The binder, an antibody Fv, covered a surface of a DUF1904 family protein from Brevibacillus where an acidic stretch of helix and loop lay beside a patch of aromatic and sulfur-containing side chains. All structures were computed, and each change in binding reflects how a structure prediction model judged the interface, with nothing measured.

Target sequence: MPQLLLRGITAEQACNMSEALLSELAEICECGTDNFILECIPTISIFEGKQVQTYPFIHVYWFERGTEVRDRFATCVSKHVLSQGISEVEIAFSIFETNSYYVNGKRCFDEAATEE

Starting design: VH: DVQLQESGPSLVKPSQTLSLTCSVTGDVNKFADRSWIRKFPGNRLEYMGYVDFLQRARYNPSLKSRISITRDTSKNQYYLDLNSVTTEDTATYYCANKVGSYWGQGTLVTVSA VL: DIVLTQSPATLSVTPGNSVSLSCRASQSVGTLLHWYQQKSHESPRLLIKFASELMSGIPSRFSGSGSGTDFTLSINSVETEDFGMYFCQQRKTNILTFGGGTKLEIK

Predicted complex (target, then binder):
């Protein structure tokens, strides 16, 4: 389940891009769009003692699919964010470990994902 | 290179359960959704459904509660069970990745008394 | 449910001529439409994704266009290897839908 946490991006901007963005990400990840969620994180940013505008930043939490897929994912996200009139966006990835991911109290099966 | 291969019976009697296995080799994306598609006589394609690596499945409403798609990630296999088959379920059955870039060779299953 | 209607059902063409195959959706799918080719005794082959993006290894004589509800697959200068079935597929919903297909055959 890739999760995209959006900072510095409005709910309106996220809604505008979500259908096209998630459809393309689903193709990149070879899954359905029901595997994705966009969450707009309201933020108060403080810089040098002053409240400043939160810069656009997206944190992606996902199961690792390799650098080639990650690069395509990041490029796709950036394209859609910039199309909303945003001039710059930063994107960072964090990896879920399959042996620590739970659904309704049950651990995900992942032996092939953690071995070769 | 990703390879998918269907296996299972070629003949099933009406009212029985059709059970097929897809074996996946060479695929390094273990988090990809795994799909089943069938082609009827007369060249109509039907997307049957898919299963994710968390064992969650979604099915074509036309198949309602007759269909089950499951997977075993340790064996790199996934499965189709179609209950209460009729002659209208006679088709060539394919396994494929959800993107549609990799398909198995297809297996013809005939439902006949 | 999104219904895809392909026309014509059969298209006869002399090799060297160009053709266009139509796919119409019952509701807008944006550009979330793929095209497949299936030759006799083969599995379907993905030709075009997202209405117009040609897959790697597909000859440049193939092209796709359209958005919303009206889509076209074009083949410039049809070759004998191009004969077979062509299917469109919508990808807006997680349960995908295929069109009824167009058979491309030699005239």
């Amino acid at each position: 389940m890739p999760q995209l946490l959006l900072r510095g991006i409005t709910a309106e901007q996220a809604c505008n891009m979500s259908e096209a963005l998630l459809s393309e990400l689903a193709e990149i990840c070879e899954c359905g769009t029901d595997n994705f969620i966009l969450e707009c994180i309201p933020t108060i940013s403080i810089f040098e003692g002053k409240q400043v505008q939160t810069y656009p930043f997206i944190h992606v939490y996902w199961f690792e699919r390799g650098t080639e897929v990650r690069d395509r994912f990041a490029t796709c996200v950036s394209k859609h964010v910039l199309s909303q009139g945003i001039s710059e966006v930063e994107i960072a990835f964090s990896i879920f470990e399959t042996n620590s991911y739970y659904v309704n109290g049950k651990r995900c099966f992942d032996e092939a994902a953690t071995e070769e | 290179d990703v390879q998918l291969q269907e296996s299972g019976p070629s003949l099933v009697k009406p009212s029985q359960t059709l059970s097929l296995t897809c074996s996946v080799t060479g695929d390094v994306n273990k988090f990809a959704d795994r799909s089943w598609i069938r082609k009827f006589p007369g060249n109509r394609l039907e997307y049957m459904g898919y299963v994710d690596f968390l064992q969650r499945a979604r099915y074509n409403p036309s198949l309602k509660s007759r269909i089950s798609i499951t997977r075993d990630t340790s064996k790199n296999q996934y499965y189709l069970d179609l209950n209460s088959v009729t002659t209208e379920d006679t088709a060539t059955y394919y396994c494929a990745n959800k993107v549609g870039s990799y398909w198995g060779q297809g297996t013809l299953v005939t439902v006949s008394a | 449910d999104i219904v895809l209607t392909q026309s014509p059902a059969t298209l006869s063409v002399t090799p060297g001529n160009s053709v266009s195959l139509s796919c119409r959706a019952s509701q807008s799918v944006g550009t979330l439409l793929h095209w497949y080719q299936q030759k006799s005794h083969e599995s379907p082959r993905l030709l075009i994704k997202f209405a117009s993006e040609l897959m790697s290894g597909i000859p440049s004589r193939f092209s796709g266009s359209g958005s919303g509800t009206d889509f076209t697959l074009s083949i410039n200068s049809v070759e004998t290897e191009d004969f077979g079935m062509y299917f469109c597929q919508q990808r807006k919903t997680n349960i995908l839908t295929f069109g009824g297909g167009t058979k491309l055959e030699i005239k």

Heavy- and light-chain residues carry the prefixes H: and L:, and target residues have none. Numbering runs sequentially along each chain and follows no antibody scheme. Each round was compared with the template, the best design up to that point.

With H:F53V/L:T93S, the binder was predicted to bind the target more tightly. In CDR-H2, H:F53 had rested against F63, whereas the smaller valine lay against F109. Neither threonine nor serine at L:93 in CDR-L3 made steady contact. A compact, branched side chain may have suited this hydrophobic patch better than a ring, although the swaps were not tested separately. Both entered the template.

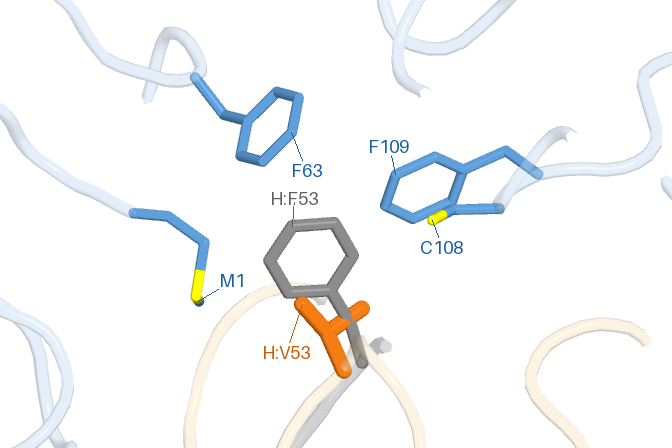
H:F53V beside M1, F63, C108 and F109, with the old side chain gray, the new one orange and target residues blue. In every panel, a dashed line is a polar contact in that particular model; the description keeps to bonds found in a majority of the models.

Predicted affinity following H:F31G/H:R56M turned out far lower. H:F31 in CDR-H1 had spread its ring across F63, R65, T98 and F109, while H:R56 in CDR-H2 had only grazed M1 and N35. The variant could not be placed reliably on the target. Glycine removes the ring and loosens the backbone, making it the likelier cause, but the methionine may have contributed.

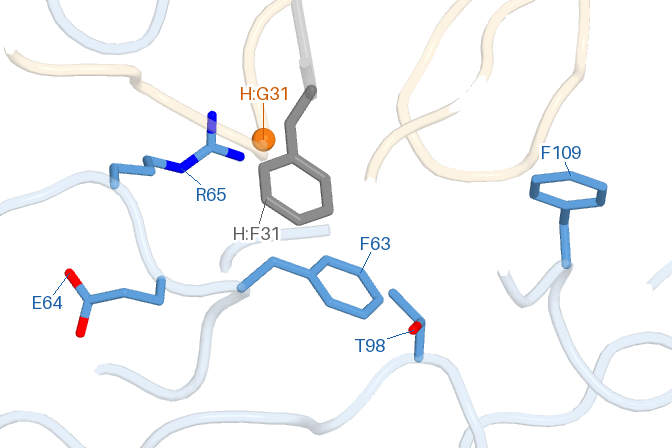
H:F31G near F63, E64, R65, T98 and F109.

Introducing H:D33N/L:N94V gave a steep decline in modelled binding. In CDR-H1, asparagine preserved the backbone-to-backbone hydrogen bond of H:D33 with E30 and its contact with C31, but lost the hydrogen bond to the G32 backbone. In CDR-L3, L:N94 had touched G32 and hydrogen-bonded to both the side chain and backbone of T33, while valine held no steady contact. Weakening the hold on this segment from both chains probably outweighed the removal of a negative charge near D34.

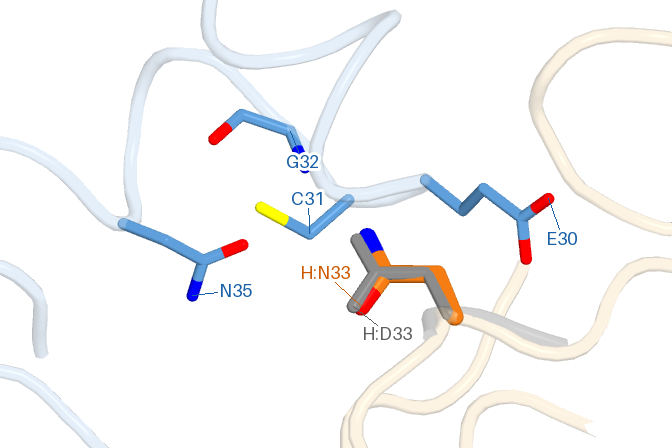
H:D33N beside E30, C31, G32 and N35.

With L:L32N/L:N94L, the binder was expected to bind about as before, and the template was retained. L:L32 in CDR-L1 had leaned on S23, which asparagine scarcely reached. Leucine at L:94 gave up the G32 contact and the hydrogen bonds to T33 but settled against D34. Those bonds therefore appeared dispensable, at least in this pairing, which cast more suspicion on H:D33N in the previous round.

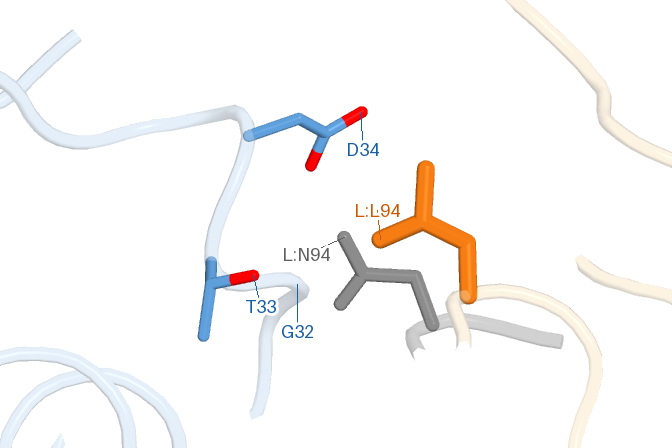
L:N94L beside G32, T33 and D34.

Computed against the template, H:D33I/L:K92G was strongly negative for binding. Isoleucine kept the backbone bond to E30 and the C31 contact, but its hydrocarbon side chain could not hydrogen-bond to G32. Glycine at L:92 in CDR-L3 removed a salt bridge with E19. Elsewhere, H:L54 lost touch with Y101 and L:N94 with G32. The disturbance thus spread beyond the swapped residues, and its cost could not be divided between them.

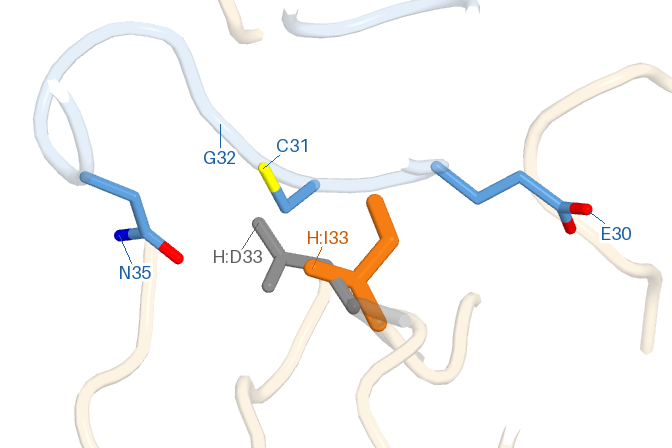
H:D33I beside E30, C31, G32 and N35.

With H:D52N/L:M55A, the modelled binder appeared to grip the target more tightly. H:D52 in CDR-H2 had only brushed N35, whereas asparagine formed a hydrogen bond with it. An amide can donate as well as accept such bonds, and it brings no negative charge to an already acidic surface. Position L:55 in CDR-L2 made no steady contact before or after, though an indirect contribution remained possible. Both swaps were carried forward.

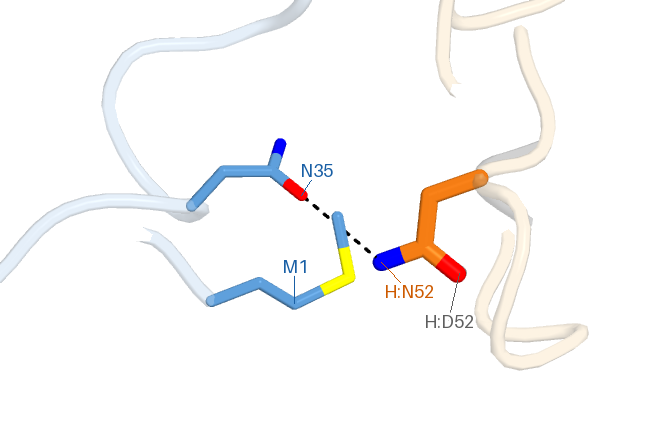
H:D52N near M1 and N35.

Computed affinity following H:G100L turned out higher. Neither glycine nor leucine at this CDR-H3 position touched the target steadily, so direct contacts did not explain the gain. Leucine may have restricted the loop's flexibility, and an unfavorable approach between the negative charges of H:D27 and E30 also disappeared. The swap joined the template.

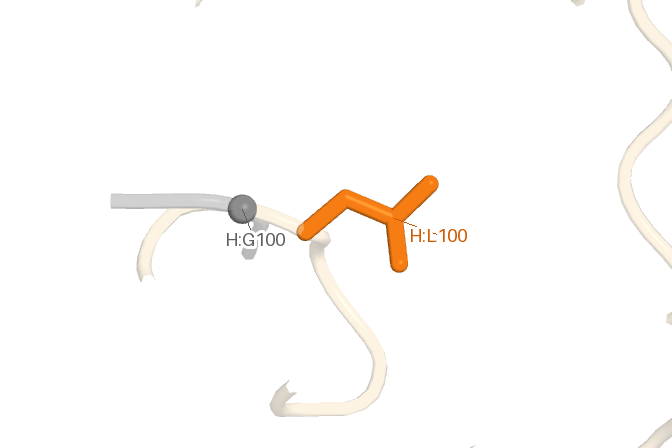
H:G100L, with no target residue close enough to be drawn.

Introducing H:A32I/H:R56W produced no real shift in predicted binding, and neither swap was kept. Isoleucine in CDR-H1 met E30 as alanine had, while tryptophan lost the faint contact of H:R56 with V103. Nearby, H:N29 lost its hydrogen bond to the C29 backbone, and H:F31 parted from R65 and T98. The added bulk seemed to unsettle CDR-H1, yet those losses carried no evident net cost.

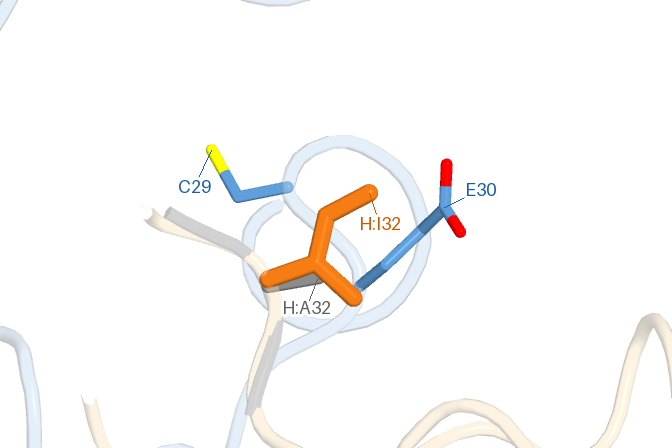
H:A32I beside C29 and E30.

With H:L54V, the binder was expected to bind much as before, so leucine stayed. H:L54 in CDR-H2 had nestled among M1, Y101, C108 and F109, and the shorter valine reached all but F109. H:K98 also lost contact with G32. Either aliphatic side chain apparently covered enough of this hydrophobic patch.

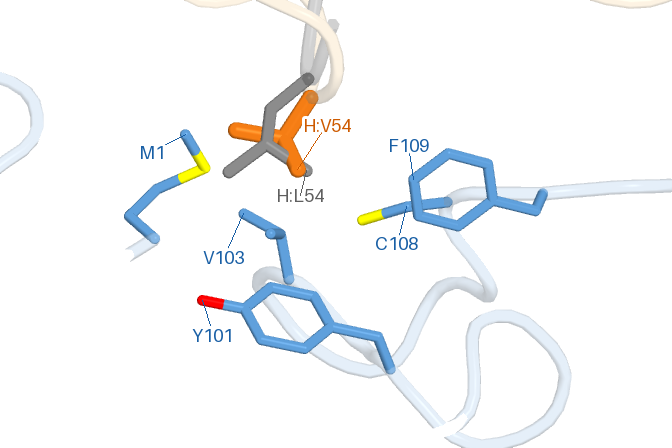
H:L54V among M1, Y101, V103, C108 and F109.

Modelled against the template, H:D33K/H:R58H was strongly negative for binding. By then H:D33 was hydrogen-bonded to N35 as well as to the E30 and G32 backbones, and H:R58 in CDR-H2 lay against D34 in a salt bridge. The variant yielded no trustworthy binding arrangement. Lysine is long and cannot accept hydrogen bonds as aspartate does, while histidine is shorter than arginine and mostly uncharged. Either change could have undermined the site.

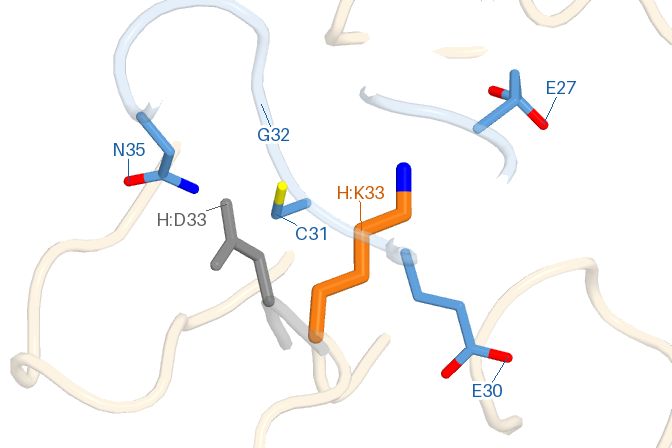
H:D33K near E27, E30, C31, G32 and N35.

With H:V53I/H:R56W, the binder appeared in the prediction to bind about as tightly, and the template stood. Isoleucine touched M1 and F109 just as valine had, so its extra carbon found no new partner. Tryptophan at H:56 again made no steady contact in place of the arginine's glancing one with V103, suggesting that this position contributed little.

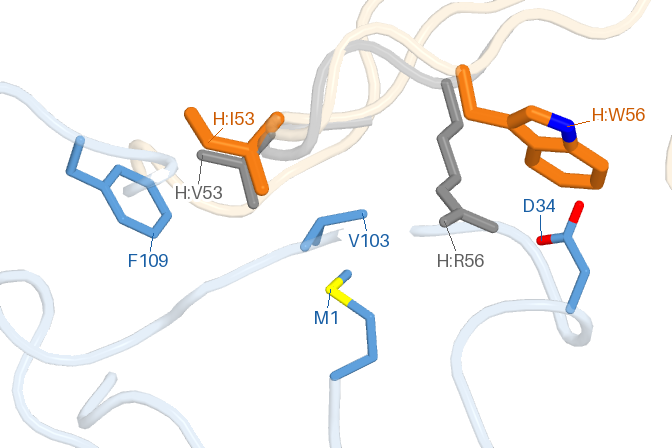
H:V53I/H:R56W near M1, D34, V103 and F109.

Predicted affinity following H:Y50N turned out lower. H:Y50 in CDR-H2 had both rested against D34 and hydrogen-bonded to it, whereas asparagine made no steady contact. Although polar, it was probably too short to deliver a donor to the carboxylate. Because this swap was made alone, it directly supported a role for the tyrosine.

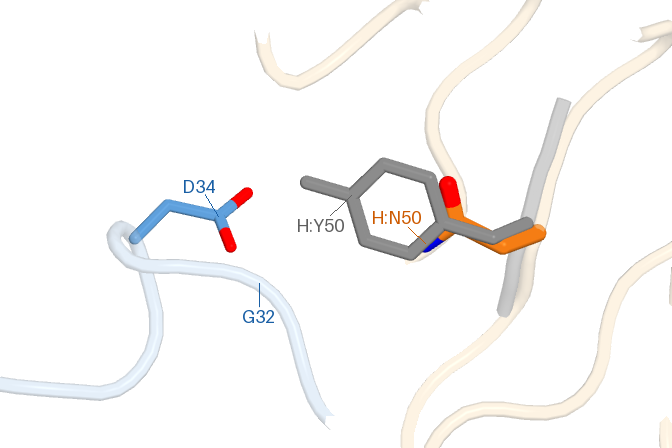
H:Y50N near G32 and D34.

Introducing H:D33H led to a decline in computed binding. Histidine retained the hydrogen bonds to the E30 and G32 backbones and the C31 contact, but it touched N35 without hydrogen-bonding to it. The like-charge approach to D34 vanished, while the one between H:D27 and E30 returned. This isolated swap suggested that the size and bonding geometry of aspartate were worth more than relief from its charge.

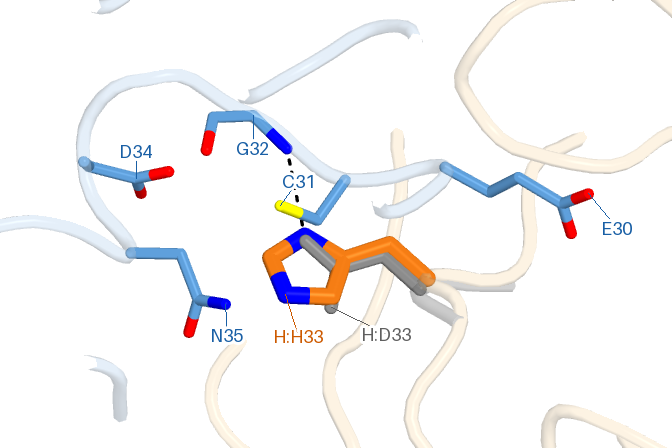
H:D33H beside E30, C31, G32, D34 and N35.

With H:A32P/L:N94I, the binder was expected to bind far less avidly. Proline still touched E30, but H:N29 lost its bond to the C29 backbone. Isoleucine at L:94 exchanged the G32 and T33 interactions for contact with D34. Similar contact changes had been tolerated with H:A32I and L:N94L, so they did not account for the drop. Proline may have distorted CDR-H1 next to H:D33, or L:94 may have been ill suited to beta-branched residues such as isoleucine and valine.

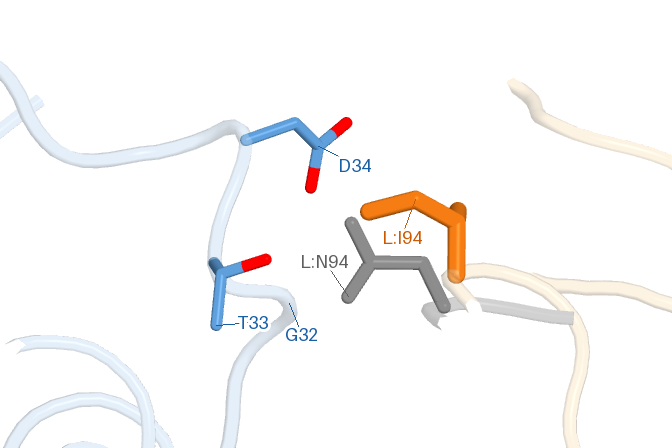
L:N94I beside G32, T33 and D34.

Computed against the template, L:F50H was essentially flat for binding and was not adopted. L:F50 in CDR-L2 had lain against E27, which the smaller, more polar histidine barely reached. Close contact from this ring seemed to add little.

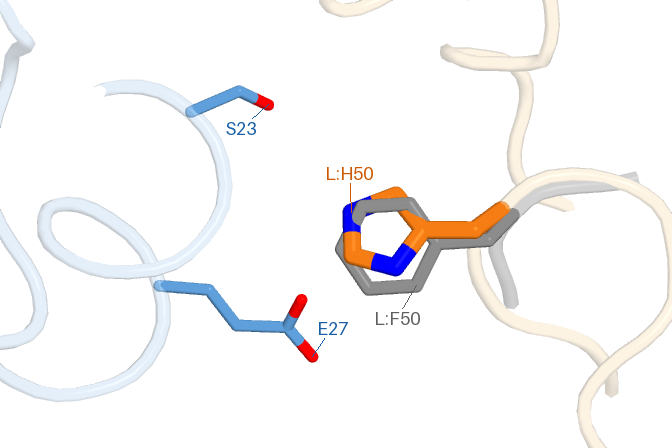
L:F50H near S23 and E27.

With H:F31E/H:K98W, the binder was predicted to bind less tightly. Glutamate remained against F63 and R65 but lost T98, and it formed no salt bridge with the arginine. In CDR-H3, tryptophan kept the C31 and G32 contacts of H:K98 and added A26 and E30, while H:V53 and H:L54 both gained contact with F63. The extra contacts evidently did not compensate, perhaps because the pair removed an aromatic ring from beside F63 and made the binder more negative against an acidic surface.

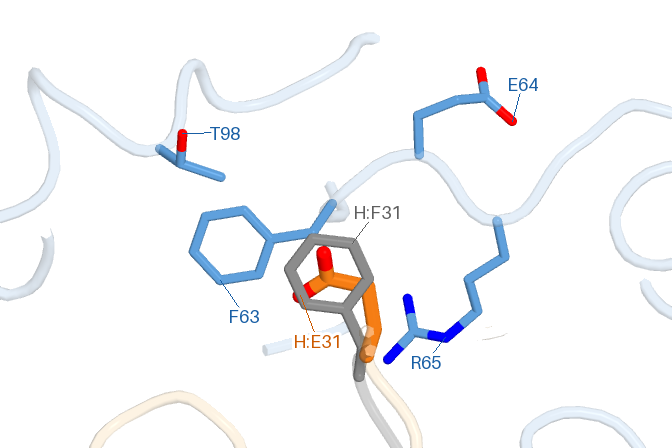
H:F31E beside F63, E64, R65 and T98.

The best design overall was the template reached with H:G100L, which also carried H:F53V/L:T93S and H:D52N/L:M55A. Its interface was modelled with confidence, and its predicted binding was far better than that of the starting design.

Final design: VH: DVQLQESGPSLVKPSQTLSLTCSVTGDVNKFADRSWIRKFPGNRLEYMGYVNVLQRARYNPSLKSRISITRDTSKNQYYLDLNSVTTEDTATYYCANKVLSYWGQGTLVTVSA VL: DIVLTQSPATLSVTPGNSVSLSCRASQSVGTLLHWYQQKSHESPRLLIKFASELASGIPSRFSGSGSGTDFTLSINSVETEDFGMYFCQQRKSNILTFGGGTKLEIK

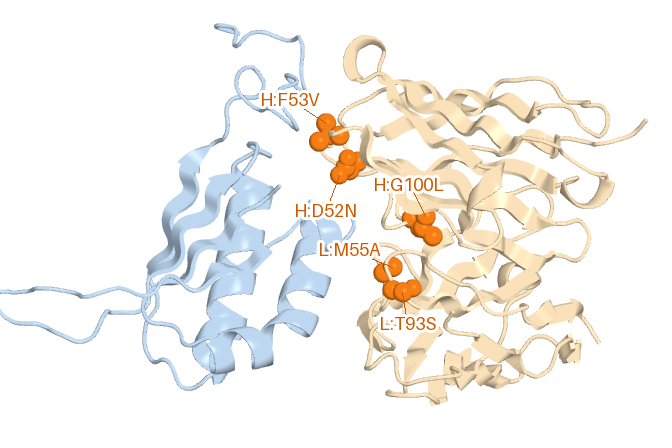
The final complex, with the target pale blue, the binder pale orange and side chains that differ from the start as orange spheres.

For this target, the predictions favored a precise polar fit to the segment from E30 to N35. Aspartate was preferred at H:33, where every variant with a replacement fared worse, and tyrosine at H:50, where it reached D34. Asparagine at H:52 near N35 belonged to a favorable pair, although its hydrogen bond was not among the final design's steady contacts. Arginines at H:58 and L:91 supplied salt bridges to D34 and E27, but neither was tested alone.

On the neighboring hydrophobic patch, the predictions favored phenylalanine at H:31 against F63, R65 and T98, valine or isoleucine at H:53 against M1 and F109, and leucine or valine at H:54 against M1, Y101 and C108. Leucine was preferred over glycine at H:100 despite making no steady contact, while L:32, L:50 and H:56 appeared tolerant, and L:94 accepted leucine as well as asparagine. The modelled results argued against replacing H:D33 or shortening H:Y50. Less conclusively, since these swaps came in pairs, they also argued against glycine or glutamate at H:31, proline at H:32, tryptophan at H:98, beta-branched residues at L:94 and removing the positive charge at H:58 or L:92.